# Designing an antibody Fv against a Tsi6 family protein

The target is a Tsi6 family immunity protein from Capnocytophaga, possibly a single domain of it.

Target sequence: MYIPLERNLTRKYFRELLARAIELTEKEIEATPSLLIYKSILNQLYDINKRVVEEGRTFSNEEAHQRYTIGTIAIRYFDGYEGFEYADILTDISYGISKYSNIPES

Starting Fv: VH: QVQLVQSGAEVKKPGSSVKVSCEASGVSFSQFAFSWVRQAPGQGLEWMGGINLMFDTTNYAQKFQGRVTITADGLTSTVYMELSRLRSEDTAVYFCARNSDDFAGGIWAFGIWGQGTMVTVSA VL: DIQMTQSPSSLSASVGDRVTITCRASQSTNFDVNWYQQKPGKAPSLLIFSDDELESGVPSRFSGSGSGTDFTLTISSLQPEDFATYYCQQLYNYTITFGQGTKVEIK

Predicted structure:
């Protein structure tokens, strides 16, 4: 069951949300391969996994916002669906990028 | 395969303006970001600015702030760069560039380039 | 704006040589460096993105590395078609900066 990242602000839950976002994005690409917005999101999610999770690279809020646009995409292109878990997960990941190294594992 | 086709060479007088066009082939024009990069004869690459069509935002290099305007027309899949108050040092080849189809490297890696437009500014 | 300084400005090398080009940023950023090749009279082409990722179709003799302020493009075995000028590029504060270029001459 999805809960907002801020209610369980841990590195483990961030990674779970990241994995879920990747899975959902892959499904969207399979369903609508011509819609490039999902390719952009997937590439960003892979990069977040590599740089933030695997490499432990730290980003300020400003740096994260400049490099990753998934939160902005969620607000501008998916906002308007009541209870749309996918958009909420993208927004949570965007919020968590700059916090990941400074929050507990669990 | 996507191509960026730019308008032809221009000869301009100091004090005037130039507007260069960049027509993108292919689909999904409004999901990409475009940049303008110029190169004076025998010199290196100089970024002027860019437009992110997904978010309808523009950013300009400080050097060109106030002289350059970048716009787009979704109906013709064309991006424009207008440079005002031209001087002789604005003589250069002007390139448009776009991020790659798969967004590898994000919108900041320029995988697709136009052929360039020579702009000559002389009295 | 950030400054990107390439070294050397030019070099001469023989076919088969290992060539190394460096790029130094004026300050450390958390953004990757991209590398471009430009042949005379042509538009640039992307070689390396995200510090070390090869663009599709780029030969494996090209590699990128580096972090912080110091970045390197390496050509492991120089080929005649590698005669060109090479540029590094970085992002800082929503603006793009190119290095001044490194001209590689084959001799």
């Amino acid at each position: 069951m999805y809960i907002p990242l801020e209610r369980n602000l841990t590195r483990k839950y961030f990674r779970e949300l990241l994995a879920r976002a990747i899975e959902l994005t892959e499904k969207e690409i399979e369903a609508t391969p011509s819609l490039l917005i999902y390719k952009s999101i997937l590439n960003q999610l892979y990069d977040i996994n590599k740089r933030v999770v695997e490499e432990g690279r730290t980003f300020s809020n400003e740096e994260a916002h400049q490099r990753y646009t998934i939160g902005t995409i969620a607000i501008r292109y998916f906002d308007g669906y009541e209870g749309f878990e996918y958009a909420d997960i993208l927004t949570d990941i965007s919020y968590g990028i700059s916090k990941y190294s400074n929050i507990p594992e669990s | 395969q996507v191509q960026l086709v730019q308008s032809g060479a221009e000869v301009k007088k100091p004090g005037s303006s130039v507007k260069v066009s960049c027509e993108a082939s292919g689909v999904s024009f409004s999901q990409f970001a475009f940049s303008w990069v110029r190169q004076a004869p025998g010199q290196g690459l100089e970024w002027m600015g860019g437009i992110n069509l997904m978010f309808d935002t523009t950013n300009y290099a400080q050097k060109f702030q106030g002289r350059v305007t970048i716009t787009a027309d979704g109906l013709t899949s064309t991006v424009y760069m207008e440079l005002s108050r031209l001087r002789s040092e604005d003589t250069a080849v002007y390139f448009c560039a776009r991020n790659s189809d798969d967004f590898a490297g994000g919108i900041w890696a320029f995988g697709i380039w136009g052929q360039g437009t020579m702009v000559t500014v002389s009295a | 704006d950030i400054q990107m300084t390439q070294s050397p400005s030019s070099l001469s090398a023989s076919v088969g040589d290992r060539v190394t080009i460096t790029c130094r940023a004026s300050q450390s950023t958390n953004f990757d460096v991209n590398w471009y090749q430009q042949k005379p009279g042509k538009a640039p082409s992307l070689l390396i993105f995200s510090d070390d990722e090869l663009e599709s179709g780029v030969p494996s003799r090209f590699s990128g590395s580096g972090s912080g302020t110091d970045f390197t493009l390496t050509i492991s075995s120089l080929q005649p078609e590698d005669f060109a000028t090479y540029y590094c590029q970085q992002l800082y504060n929503y603006t793009i900066t190119f290095g001044q270029g490194t001209k590689v001459e084959i001799k």

The site spans helical surfaces from L36 to E55 and E62 to Y77, plus the loop R57–F59. Target residues have no prefix, while H: and L: mark the binder's heavy and light chains, each numbered sequentially. All structures and binding effects here are computed, not measured. Each variant is made from and compared with the baseline, the best design so far.

## CDR-H2 and the light-chain contacts

Q: H:F55 rests on T69, T72, I73 and Y77, and L:S50 makes a backbone hydrogen bond with R51. What do H:F55→W and L:S50→E do together?

A: The modelled interface deteriorates sharply. Tryptophan retains only T69 and T72, and the glutamate lies near D47. Lost packing and charge repulsion may both contribute.

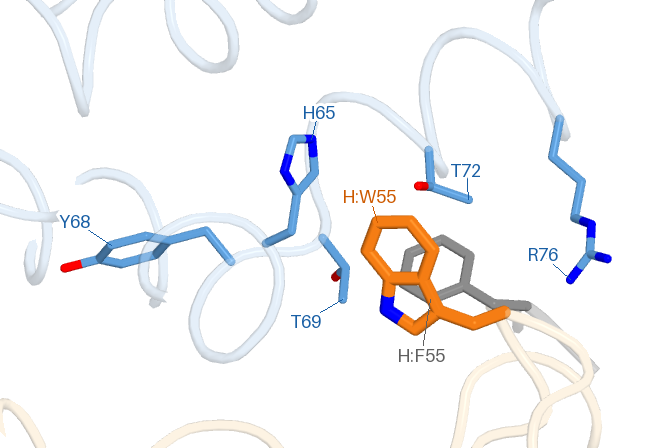
H:F55→W near T69, T72 and R76, with the old binder overlaid on the new pose: old side chain gray, new orange, target blue. Dashes in these pictures mark polar contacts in a single prediction; a bond that most other predictions lack is treated as absent in the text.

Q: H:S28 touches L36, and L:N30 lies against R57, F59 and E63, hydrogen-bonding to E63 and the T58 backbone. What follows from H:S28→E, H:F55→S and L:N30→R?

A: The modelled interface deteriorates greatly, and the Fv cannot be placed reliably. Serine removes a contacting ring and arginine could repel R57, but the effects cannot be separated.

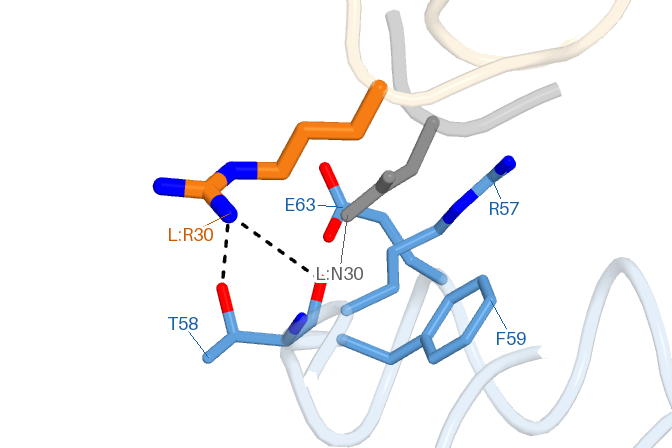
L:N30→R with R57, T58, F59 and E63.

Q: H:F103 sits against S40. What if H:F103→T accompanies L:N30→D at the target's loop?

A: Again the modelled interface deteriorates severely, leaving the binding geometry uncertain. Aspartate lacks asparagine's side-chain hydrogen-bond donor and could repel E63, though the lost ring may also matter.

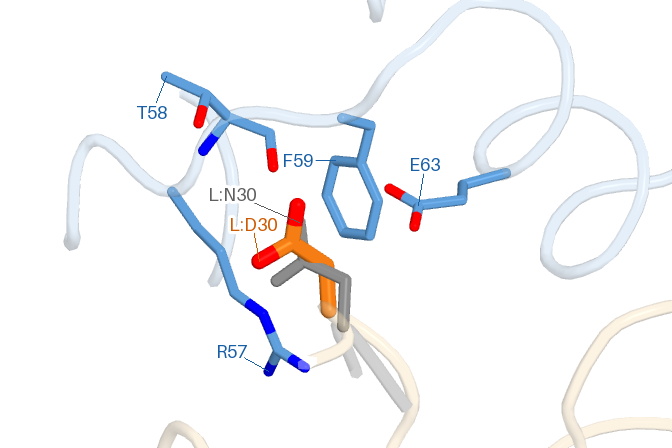
L:N30→D with R57, T58, F59 and E63.

Q: What does H:F55→W do alone, on the surface from T69 to Y77?

A: The modelled interface deteriorates. Tryptophan touches T69, T72 and R76 but leaves I73 and Y77, and neighbouring contacts with L36 and Y77 disappear. The larger ring probably fits less well.

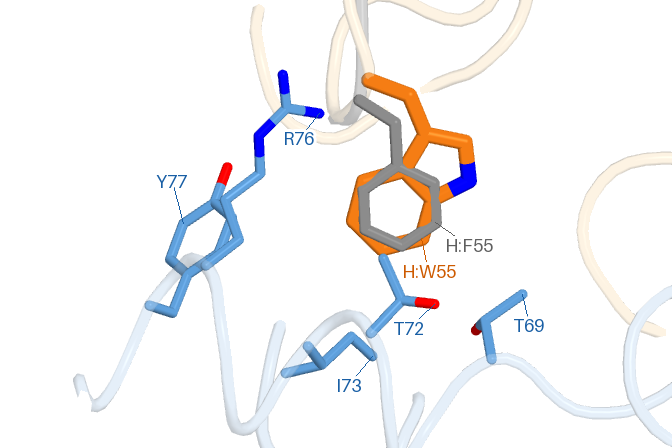
H:F55→W with T69, T72, I73, R76 and Y77.

## The L36 patch and the Q66 helix

Q: H:Q31 touches L36 and hydrogen-bonds to the L36 and I37 backbone. How does H:Q31→M fare?

A: The modelled interface improves, and this edit enters the baseline. Methionine gives up the hydrogen bonds and settles against I37, which H:M54 stops touching. A flexible nonpolar side chain plausibly suits this greasy patch.

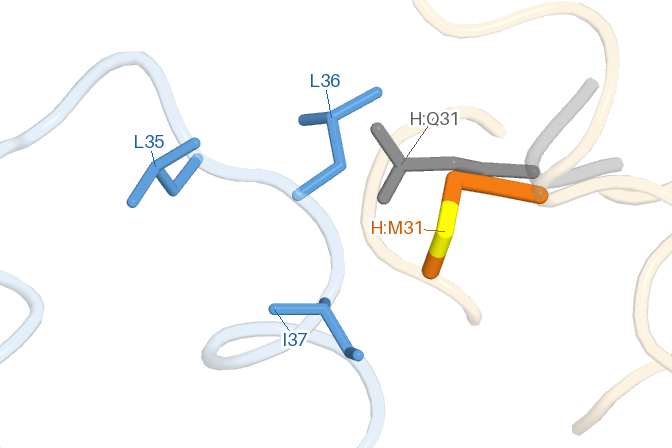
H:Q31→M with L35, L36 and I37.

Q: L:Y94 lies against Q66 and shares a backbone hydrogen bond with it. What about L:Y94→R?

A: The modelled interface deteriorates steeply. Arginine keeps both contacts and adds a salt bridge to E62, so the contacts do not explain the loss.

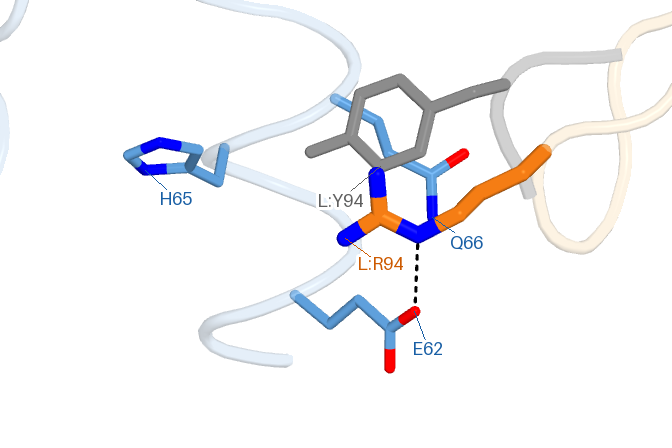
L:Y94→R with E62, H65 and Q66.

Q: H:F103 now covers L36 and S40, while L:D52 grazes K50. What comes of H:F103→L with L:D52→Q?

A: This variant's modelled interface deteriorates. Leucine merely brushes N43, and glutamine still grazes K50. Lost ring packing is a possible cause, as is removing a negative charge near lysine.

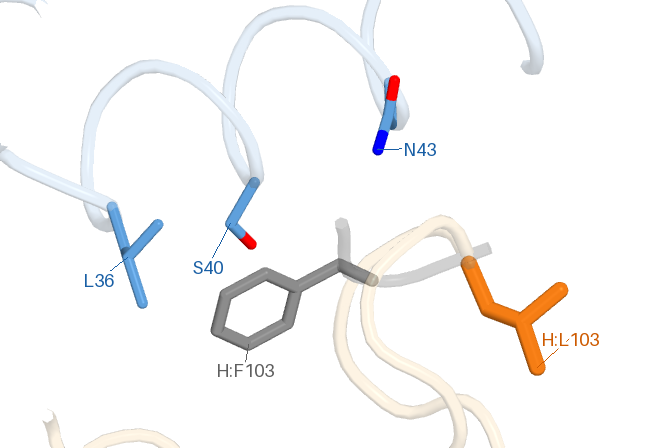
H:F103→L with L36, S40 and N43.

Q: L:N30 hydrogen-bonds to T58 and E63. What happens with the similarly sized L:N30→L alone?

A: The modelled interface deteriorates heavily. Leucine still touches F59 and E63 but cannot make either side-chain hydrogen bond, and H:F103 leaves S40. The position appears to need asparagine's amide.

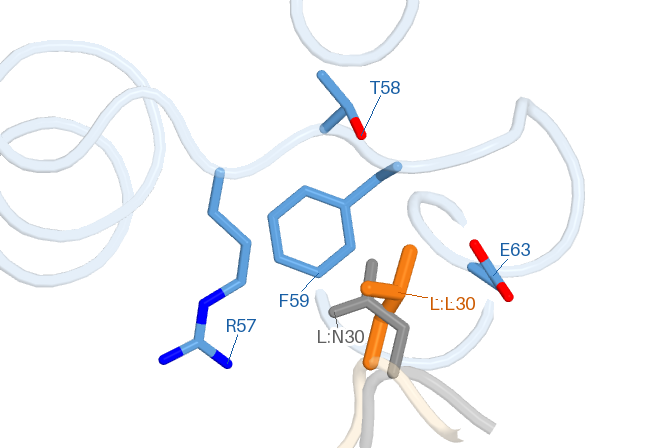
L:N30→L with R57, T58, F59 and E63.

## CDR-H1, CDR-L1 and their neighbours

Q: H:F32 touches L36, H:M54 touches I73 and Y77, and H:I107 has no lasting contact. How do H:F32→Y, H:M54→F and H:I107→P combine?

A: The modelled interface deteriorates by a wide margin. Phenylalanine reaches I37, I73 and Y77, but tyrosine hardly meets L36 and proline stays off the target. Weaker L36 packing or a proline-constrained CDR-H3 could be responsible.

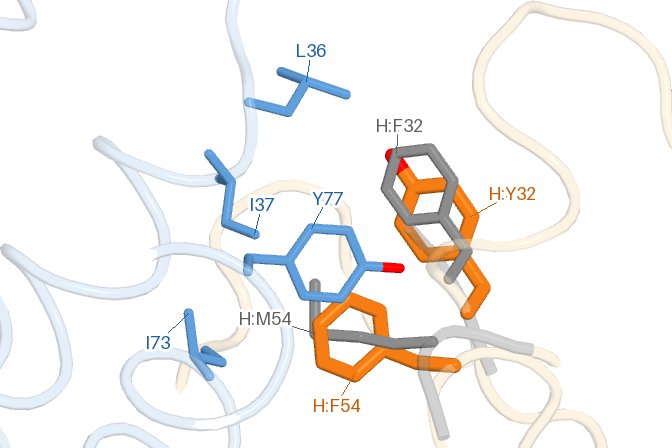
H:M54→F and H:F32→Y with L36, I37, I73 and Y77.

Q: H:S30 makes no stable contact, L:F31 leans on E63 and Q66, and L:N93 has a backbone hydrogen bond with Q66. What do H:S30→A, L:F31→R and L:N93→D yield?

A: Together they make the modelled interface deteriorate. Alanine remains out of contact. Arginine forms a salt bridge with E63 and a hydrogen bond with Q66, but aspartate loses its Q66 bond and sits near E62, where repulsion may offset those gains.

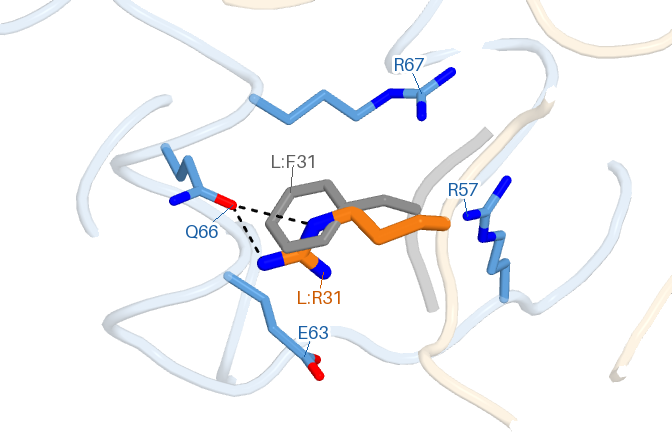
L:F31→R with R57, E63, Q66 and R67.

Q: H:S30 is off the target and L:L91 only skims Q66. What is the effect of H:S30→N with L:L91→Y?

A: The modelled interface improves, so both edits are carried forward. Neither position gains a contact, although H:F55 now presses on R76. The benefit may be indirect, perhaps through loop positioning.

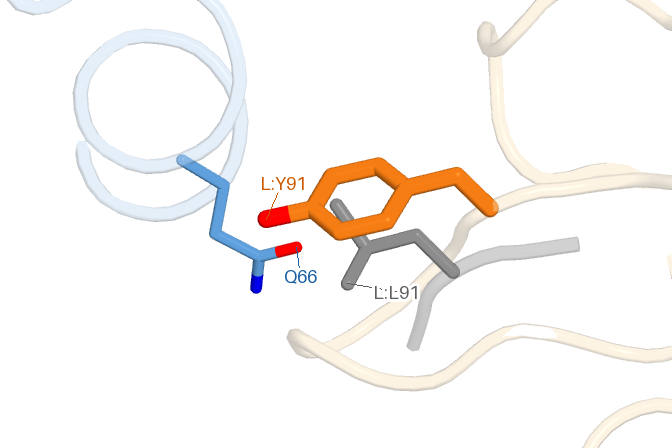
L:L91→Y with Q66.

Q: H:S28 touches L36, H:I107 lacks a steady partner, and L:F31 now meets E63 and R67. What results from H:S28→G, H:I107→L and L:F31→G?

A: The modelled interface improves, and this variant becomes the baseline. Both glycines make only faint contact, and leucine none that persists. Elsewhere H:M31 gains Y77 and H:F103 gains L36, while H:F103 loses N43 and L:D32 its salt bridge with R51. Less bulk may let the loops reseat, but no single edit can be credited.

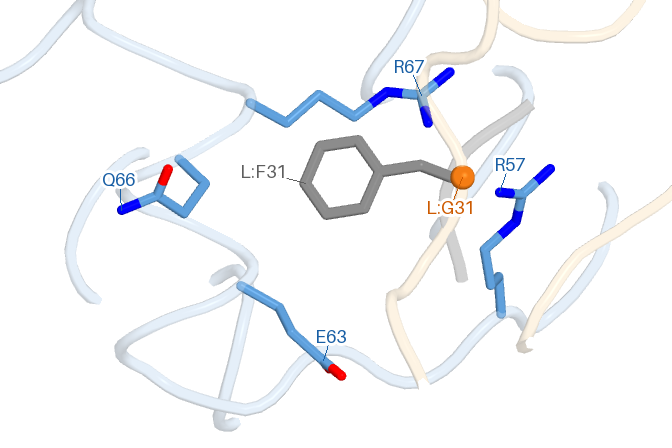
L:F31→G with R57, E63, Q66 and R67.

## The T69 surface and CDR-L3

Q: H:F55 now covers T69, T72, I73 and R76, and L:N93 keeps its backbone bond with Q66. What do H:F55→Q and L:N93→Y bring?

A: The modelled interface deteriorates. The Fv shifts: glutamine touches H65 and T69 and hydrogen-bonds to the H65 backbone, while tyrosine keeps the Q66 bond and adds E62. H:M31 and H:M54 lose contacts with Y77, suggesting that the phenylalanine helps hold this region in place.

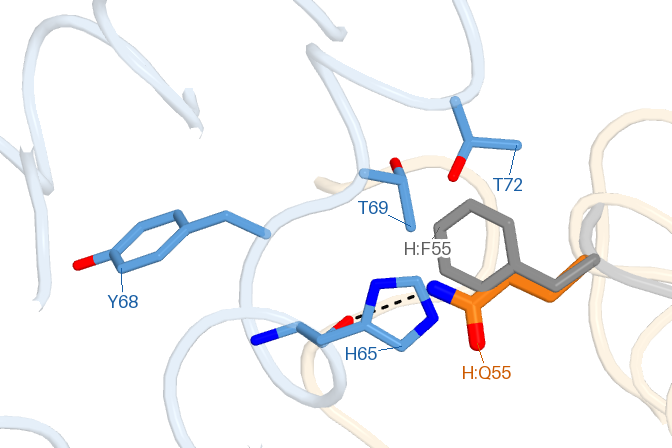
H:F55→Q near H65, Y68, T69 and T72, with the old binder overlaid on the new pose.

Q: With H:F55 on that same surface and L:N30 bonded to T58 and E63, how do H:F55→M and L:N30→F perform?

A: The modelled interface deteriorates drastically. Methionine reaches only T69 and T72. Phenylalanine contacts F59, E63 and Q66 but lacks the amide's hydrogen bonds. Both losses echo earlier variants and probably contribute.

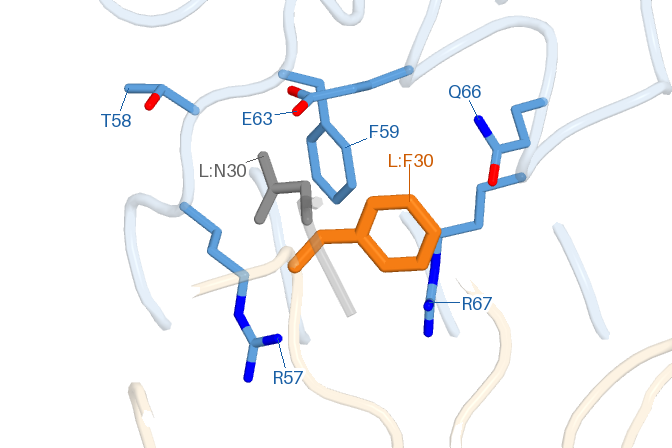
L:N30→F with R57, T58, F59, E63, Q66 and R67.

Q: L:Y91 scarcely touches Q66. What does L:Y91→N change?

A: The modelled interface deteriorates. Asparagine gains a backbone hydrogen bond with Q66 and CDR-H3 picks up D47 and R67, but H:F103 loses L36 and K39, and H:M31 loses Y77. Tyrosine, apparently preferable to both leucine and asparagine, may support CDR-H3 from within the Fv.

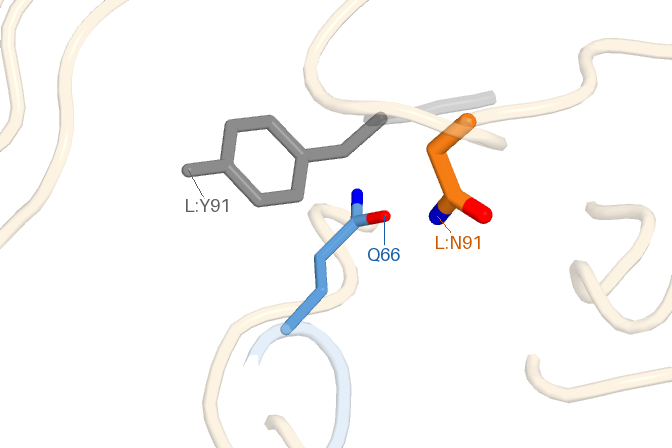
L:Y91→N with Q66.

Q: H:G28 brushes L36 and L:Y92 rests on Q66. What about H:G28→K with L:Y92→R?

A: A large deterioration of the modelled interface follows. Lysine finds no stable partner, and arginine trades Q66 packing for a salt bridge with E63. Lost aromatic packing may contribute, though neither edit is tested alone.

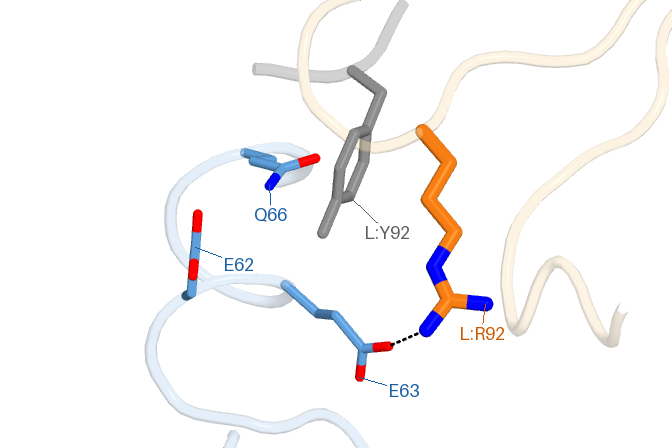
L:Y92→R with E62, E63 and Q66.

## The whole interface

The best design carries H:S28→G, H:S30→N, H:Q31→M, H:I107→L, L:F31→G and L:L91→Y. Its modelled interface is confidently placed and greatly improved over the start.

Final Fv: VH: QVQLVQSGAEVKKPGSSVKVSCEASGVGFNMFAFSWVRQAPGQGLEWMGGINLMFDTTNYAQKFQGRVTITADGLTSTVYMELSRLRSEDTAVYFCARNSDDFAGGLWAFGIWGQGTMVTVSA VL: DIQMTQSPSSLSASVGDRVTITCRASQSTNGDVNWYQQKPGKAPSLLIFSDDELESGVPSRFSGSGSGTDFTLTISSLQPEDFATYYCQQYYNYTITFGQGTKVEIK

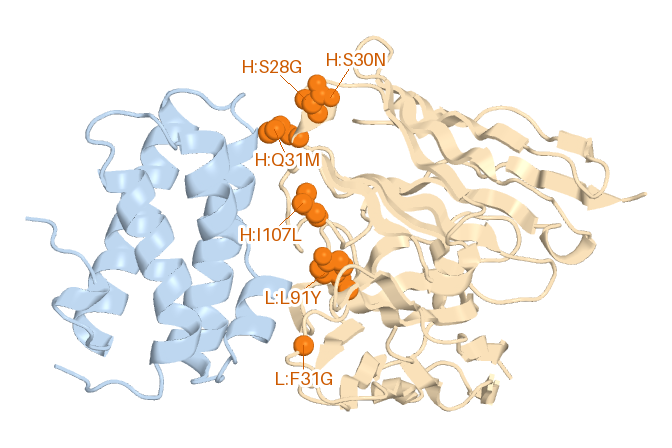
The final complex, target pale blue and binder pale orange, with side chains that differ from the start as orange spheres.

The predictions favor nonpolar heavy-chain side chains across L36, I37, I73 and Y77, supplied by H:M31, H:F32, H:M54 and H:F103. At H:55 they favor phenylalanine, spanning T69, T72, I73 and R76. On the light chain they favor asparagine at L:30, hydrogen-bonding to T58 and E63, and tyrosine at L:91, probably as internal support. L:Y92 and L:N93 hold Q66, while acidic L:D51, L:D52 and L:E53 pair with the basic K50, R51, R57 and R67.

The predictions argue against replacing H:F55, L:N30 or L:Y94 with any residue tried and, less certainly, against placing acids beside D47, E62 or E63. They also discourage adding arginines to reach E62 or E63: every variant that gains such a salt bridge has a poorer modelled interface.